# Nanobody designs against a Microbacterium NAD-binding protein

The target is an NAD-binding protein from Microbacterium, possibly a single domain of it.

Target sequence: MEGLGPVLDALAAPGGVEVIGTDPADAQTVKLLSNLLWFGQVIAVTEALLLGRAMGLEPATLRALLATRAGSSVVLERDYEAVLRGDYMASFSLDRVIEQLATASALATELHVPFELSTLVEKTHRAAREAFGPIAGELLAARLLEERDGRALRA

Starting nanobody, numbered sequentially like the target: QVQLQESGGGLVQAGGSLRLSCAASGTTSRILVTGWYRQAPGKEREFVATIFRSGSTYYADSVKGRFTISRDNAKNTVYLQMNSLKPEDTAVYYCAVQRINSFTFDYWGQGTQVTVSS

The predicted pose of the binder on its target:
């Protein structure tokens, strides 16, 4: 089912959200799950770039190389360049990030879905919310990880 | 282990200033971020300001421009300079730290009362 990713990317074009399927509740579910992936990918990409830098690779070069490989994502390819400019975005509050992650976690518990990775994702974004406050900045978990490492990824 | 001691609270008229201090002791080399939170009676504890080991600072919108967080590394002390105080700033102010690789602020002071009269 490898062709679904590009279709979902096209349907999730910036500036608008289209209803997918016939039930509005399904569109809200897809949005929640899309955001869940996005929030987790921010952390995964940050860790990969921090590790690559520790191994001697320049972060902007590494991001560009990885963007063409099997592990790529919209986060890695499009959105993460903001972090490399020192821009942690401002369209989405950390409280909203946490609210969505808590909703997904509650659903996983109710429906008995394994959720260990996403639980760590939630903890990391919560740590960012505590350290940065209730400000806008959907990439601030990346900033927290940079602070833990001791140096920002930006050039 | 980290121990935190707040000081500098008190009673002040609206428009006045106070400087809070948070002195840290114990194993301070692993502190990533030190912050101030406040809690008014009947309300939830709310974020005020933080300073990272790197020197980066962040502020709640309600205090930005009026409060300044700073650090004296020689004394292991973080300060909150509070200017243009308003009655809405009345609260117990808590100092807290998050250590490297902690998922939360895991050390808290006992708090210091700030009362702003109109």
């Amino acid at each position: 089912m490898e062709g679904l990713g590009p279709v979902l990317d096209a349907l999730a074009a910036p500036g608008g959200v289209e209803v997918i399927g016939t039930d509005p509740a399904d569109a809200q579910t897809v949005k929640l799950l899309s955001n869940l992936l996005w929030f987790g990918q921010v952390i995964a990409v940050t860790e990969a770039l921090l590790l690559g830098r520790a191994m001697g690779l320049e972060p902007a070069t590494l991001r560009a190389l990885l963007a063409t490989r099997a592990g790529s994502s919209v986060v890695l390819e499009r959105d993460y360049e903001a972090v490399l400019r020192g821009d942690y975005m401002a369209s989405f509050s950390l409280d909203r990030v946490i609210e969505q992650l808590a909703t997904a976690s509650a659903l996983a518990t109710e429906l008995h879905v394994p959720f260990e990775l996403s639980t760590l994702v939630e903890k990391t974004h919560r740590a960012a919310r505590e350290a940065f406050g209730p400000i806008a900045g959907e990439l601030l978990a990346a900033r927290l990880l940079e602070e833990r490492d001791g140096r920002a990824l930006r050039a | 282990q980290v121990q935190l001691q707040e000081s500098g609270g008190g009673l002040v008229q609206a428009g006045g200033s106070l400087r809070l201090s948070c002195a840290a002791s114990g194993t301070t080399s692993r502190i990533l971020v030190t912050g101030w939170y406040r809690q008014a009676p009947g309300k939830e504890r709310e974020f005020v300001a933080t300073i990272f080991r790197s020197g980066s600072t962040y502020y709640a919108d309600s205090v930005k421009g009026r409060f300044t967080i700073s650090r004296d590394n020689a004394k292991n002390t973080v300060y909150l300079q509070m200017n243009s105080l308003k009655p809405e700033d009345t609260a117990v102010y808590y100092c807290a730290v998050q250590r490297i690789n902690s998922f939360t602020f895991d050390y808290w002071g006992q708090g210091t009362q700030v009362t702003v009269s109109s």

All structures and binding outcomes here are computed predictions, not measurements.

## 1. F103Y

The binder's Phe103, in CDR3, rests against the target's helical Leu120, Lys123 and Thr124. Tyrosine here is predicted to be beneficial, and this design becomes the incumbent. The ring keeps the same partners, while the binder's Ile100 gains contact with target Arg148. The hydroxyl makes no evident hydrogen bond, so a small adjustment of the loop may be responsible.

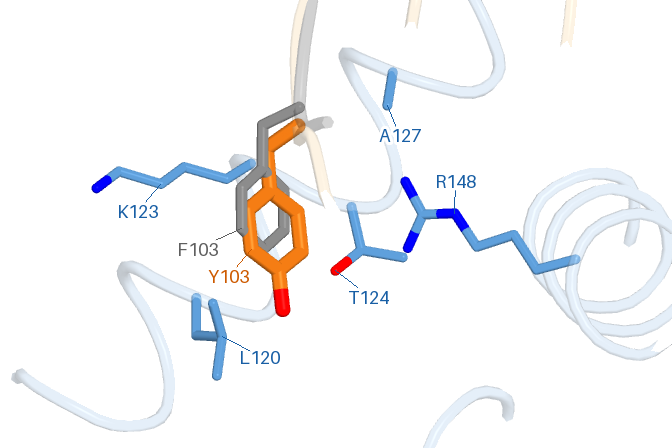
F103Y beside target Leu120, Lys123, Thr124 and Arg148, with the old side chain gray, the new one orange and target residues blue. Here and below, any dashes link polar atoms that lie close in one sampled model; some don't hold up in repeat predictions, and the text doesn't count them.

## 2. Y103L

Leucine replaces the binder's new Tyr103, which lies on target Leu120, Lys123 and Thr124. The modelled interaction gets weaker. Leu103 reaches only Lys123, apparently giving up the ring's coverage with nothing in return.

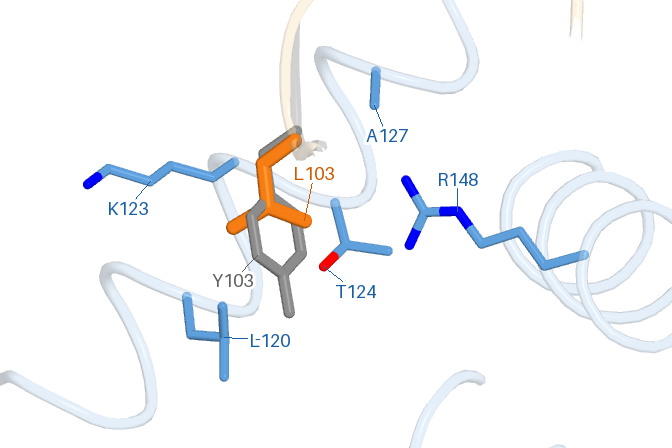
Y103L with target Leu120, Lys123, Thr124 and Arg148.

## 3. S54Y

Ser54, in the binder's CDR2, hydrogen-bonds to target Glu147. Changing it to tyrosine is expected to hurt. The ring touches target Gly150 instead, and the binder's Ile100 leaves Arg148. Serine's short reach probably places its hydroxyl at the carboxylate in a way tyrosine cannot.

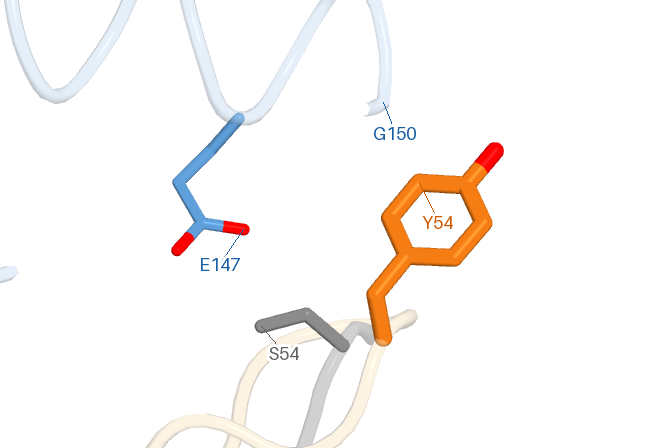
S54Y with target Glu147 and Gly150.

## 4. T50V

The binder's Thr50, also in CDR2, sits against target Ala131 and hydrogen-bonds to its backbone. Valine is predicted to be strongly deleterious. No reliable binding arrangement emerges, so its contacts cannot be read. Since valine is nearly threonine's shape but lacks the hydroxyl, the lost hydrogen bond is the likely cause.

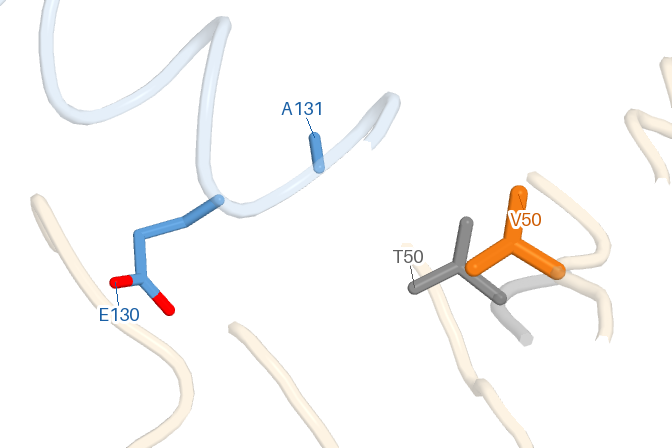
T50V with target Glu130 and Ala131.

## 5. Y103N

Asparagine now takes the place of the binder's Tyr103 on target Leu120, Lys123 and Thr124. The change is predicted to be neutral, and tyrosine stays. Asn103 gives up that packing but hydrogen-bonds to target Arg148. This polar contact, unavailable to leucine's side chain, may offset the missing ring.

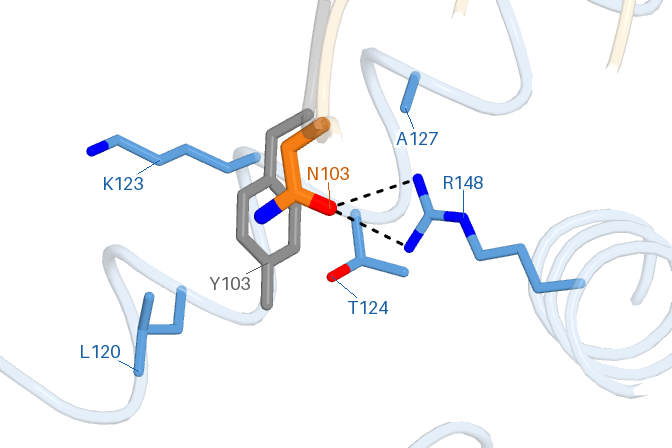
Y103N with target Leu120, Lys123, Thr124 and Arg148.

## 6. L32D

In CDR1, the binder's Leu32 leans on target Glu147 and Arg148. Aspartate is expected to hurt badly. Asp32 forms a salt bridge with Arg148 but loses Glu147, and the binder's Ile100 leaves Arg148. The binder's Val33, Tyr58 and Gln98 newly engage target Ala131, Arg143 and Ala127, respectively. Even so, stripping water from a carboxylate and placing it near Glu147 probably costs more than these contacts repay.

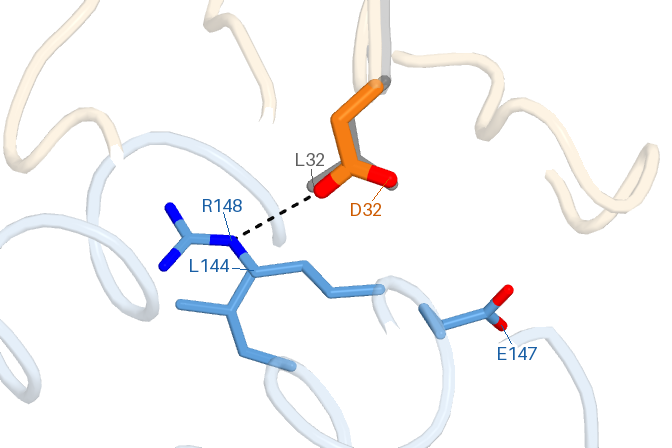
L32D with target Leu144, Glu147 and Arg148.

## 7. Y58L

Tyr58, in the binder's CDR2, lies against target Phe132. With leucine, the modelled interaction gets much weaker. Leu58 still touches Phe132, but the binder's Phe52 loses target Leu144 and its Ile100 loses Arg148. A broad ring may be needed both to cover Phe132 and to keep the rest of the binder seated.

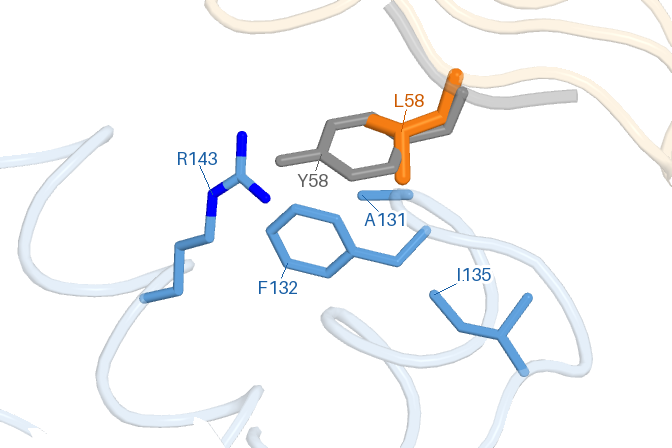
Y58L with target Ala131, Phe132, Ile135 and Arg143.

## 8. Q98M

The binder's Gln98, in CDR3, only grazes target Ala127, Glu130, Ala131, Leu144 and Arg148. Methionine is expected to help, and it joins Tyr103 in the incumbent. Met98 settles against Ala127. Its flexible, nonpolar chain probably suits this partly hydrophobic helical surface better than an amide with no hydrogen-bond partner on the target.

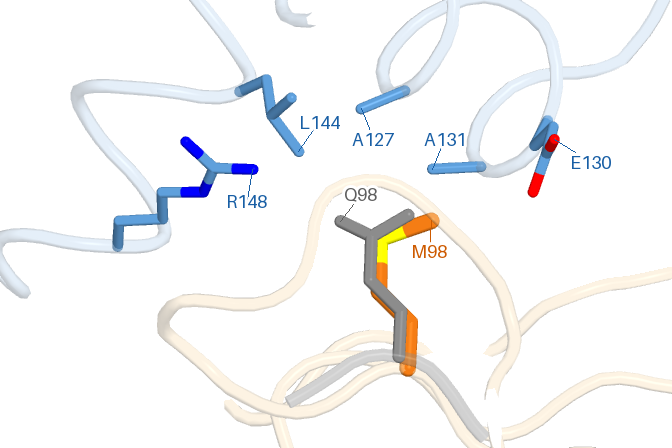
Q98M with target Ala127, Glu130, Ala131, Leu144 and Arg148.

## 9. T104H

Thr104, in the binder's CDR3, hydrogen-bonds to target Glu130. Histidine is predicted to be harmless, though with no gain it is not kept. His104 merely brushes Glu130, which suggests the bond is dispensable, perhaps because the binder's Tyr37 and Phe105 also hold that residue.

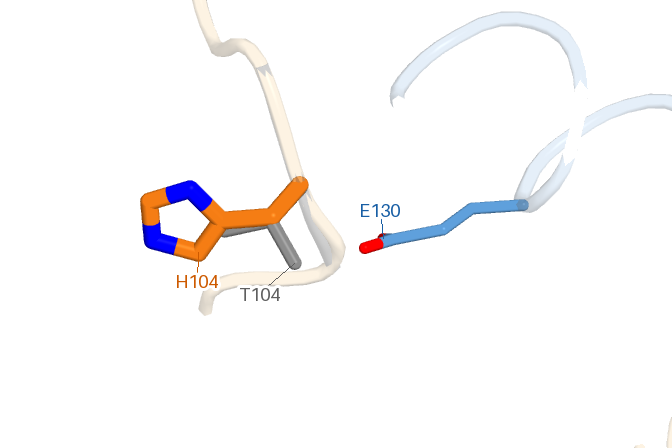
T104H with target Glu130.

## 10. Y58W

Tryptophan replaces the binder's Tyr58, whose partner is target Phe132. The modelled interaction gets stronger, and the change is carried forward with Tyr103 and Met98. Trp58 keeps Phe132 and extends to target Ile135, Leu140 and Arg143. The larger ring seems to fill a hydrophobic patch between loop and helix, consistent with the smaller leucine faring poorly.

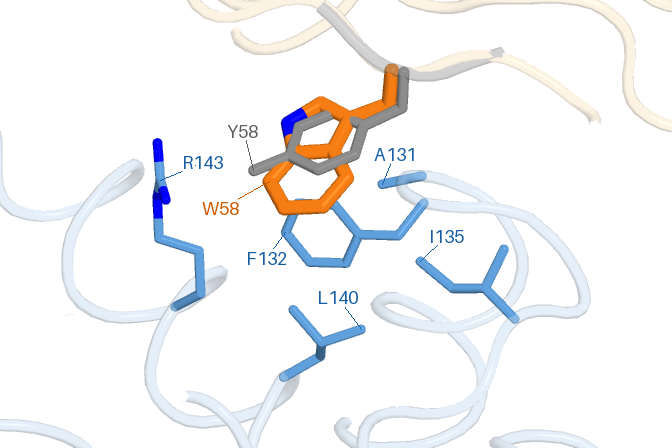
Y58W with target Phe132, Ile135, Leu140 and Arg143.

## 11. F52L

The binder's Phe52, in CDR2, spans target Ala131, Phe132, Leu144 and Glu147. Leucine is predicted to be neutral, leaving the incumbent in place. Leu52 retains Phe132 and Glu147, while the binder's Val33 reaches Ala131 and its Arg53 hydrogen-bonds with Glu147. The binder's Tyr103 loses a contact it has acquired with target Arg148, and its Phe105 leaves Ala131. The gains and losses appear to balance.

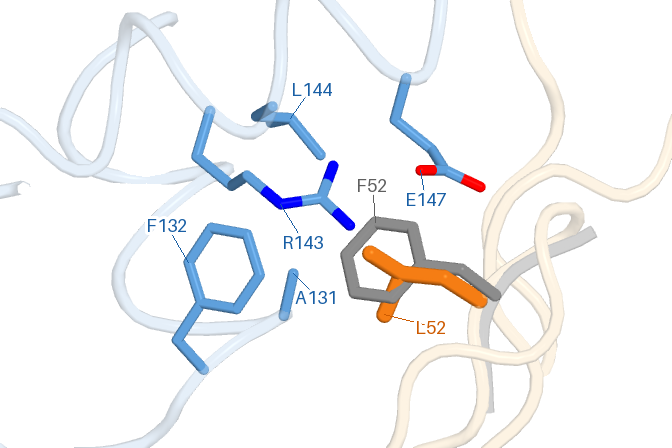
F52L with target Ala131, Phe132, Leu144 and Glu147.

## 12. M98Y

The binder's Met98, resting on target Ala127, becomes tyrosine. This is predicted to be very harmful. Tyr98 contacts target Ala131 and hydrogen-bonds to Arg148, but the binder's Phe52 loses Leu144 and its Phe105 loses Ala131. The rigid ring likely crowds a space that methionine can bend into.

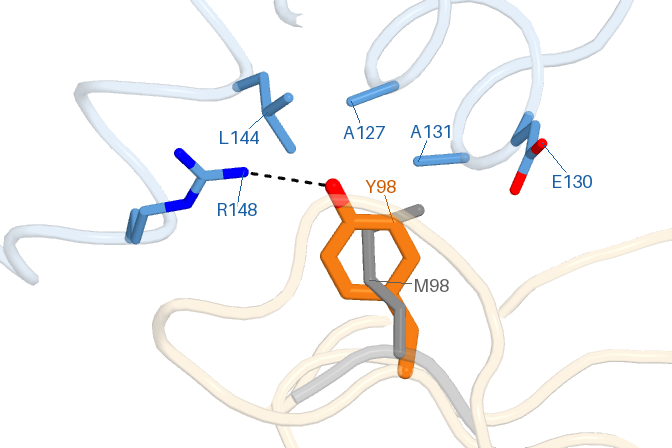
M98Y with target Ala127, Ala131, Leu144 and Arg148.

## 13. F52N

Asparagine replaces the binder's Phe52 against target Ala131, Phe132, Leu144 and Glu147. The change is predicted to be deleterious. Asn52 keeps only Glu147. The binder's Thr104 and Phe105 lose their hydrogen bonds to target Glu130, and Phe105 leaves Ala131. Its Val33, Tyr37 and Arg53 add contacts with Ala131, Glu130 and Glu147, respectively. Given that leucine is tolerated, the problem is probably the loss of nonpolar cover on Phe132.

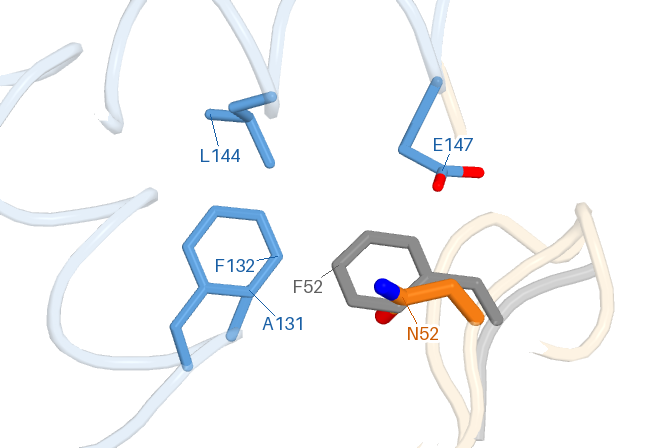
F52N with target Ala131, Phe132, Leu144 and Glu147.

## 14. L32Y

The binder's Leu32, lying on target Glu147 and Arg148, changes to tyrosine. The modelled interaction is about the same, so leucine remains. Tyr32 keeps both partners and adds target Leu144. The binder's Ile100 now packs against Arg148, while its Ser102 and Tyr103 lose their hold there. Unlike aspartate, a bulky uncharged side chain seems acceptable.

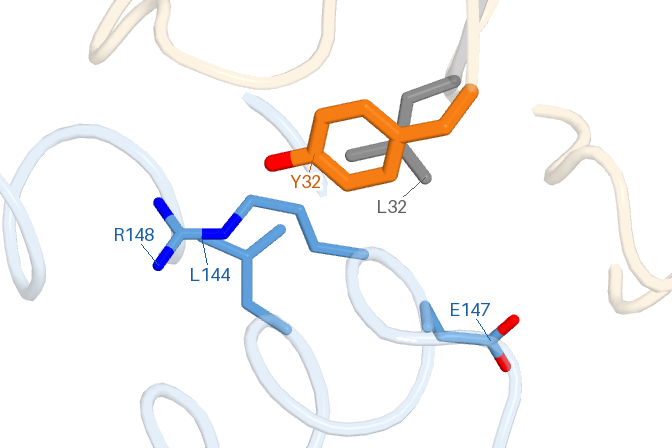
L32Y with target Leu144, Glu147 and Arg148.

## 15. F105L

Phe105, in the binder's CDR3, covers target Glu130 and Ala131 and hydrogen-bonds to Glu130 through its own backbone. Leucine is predicted to be neutral and is not adopted. Leu105 only rests against Glu130, and the hydrogen bonds from binder positions 104 and 105 both disappear. The contacts do not explain why this costs so little.

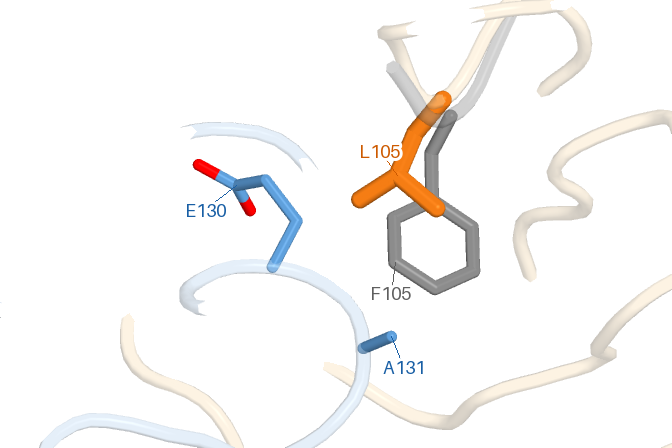
F105L with target Glu130 and Ala131.

## The resulting nanobody

The best design is number 10, carrying Y58W/Q98M/F103Y. It is predicted to bind far better than the starting nanobody, with a confidently modelled interface.

Final sequence: QVQLQESGGGLVQAGGSLRLSCAASGTTSRILVTGWYRQAPGKEREFVATIFRSGSTWYADSVKGRFTISRDNAKNTVYLQMNSLKPEDTAVYYCAVMRINSYTFDYWGQGTQVTVSS

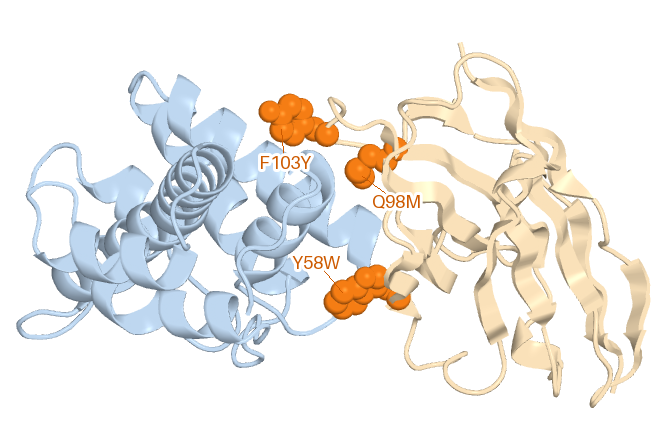
The final complex, with the target pale blue, the binder pale orange and the side chains that differ from the start as orange spheres.

## What the target wants

The predictions favor nonpolar cover around target Phe132, supported by short hydrogen bonds. In the binder's CDR2, position 58 does best with tryptophan, which also reaches target Ile135, Leu140 and Arg143. Position 52 needs a hydrophobic side chain, either phenylalanine or leucine. Thr50 and Ser54 are best kept for their bonds to the target's Ala131 backbone and Glu147. The binder's framework Tyr37 and Phe47, and Ser56 in CDR2, also make contact but are untested.

In CDR3, the models favor a flexible, nonpolar methionine at 98 against target Ala127. Position 103 suits tyrosine on target Leu120, Lys123 and Thr124, or asparagine bonding to Arg148. Positions 104 and 105 tolerate histidine and leucine, respectively, and position 32 in CDR1 accepts leucine or tyrosine.

The largest predicted penalties come from removing the hydroxyl at binder position 50, shrinking 58 to leucine, forcing a ring into 98 and placing aspartate at 32. Asparagine at 52, tyrosine at 54 and leucine at 103 are also disfavored. A new salt bridge or hydrogen bond to target Arg148 is not expected to help if it disrupts the surrounding packing.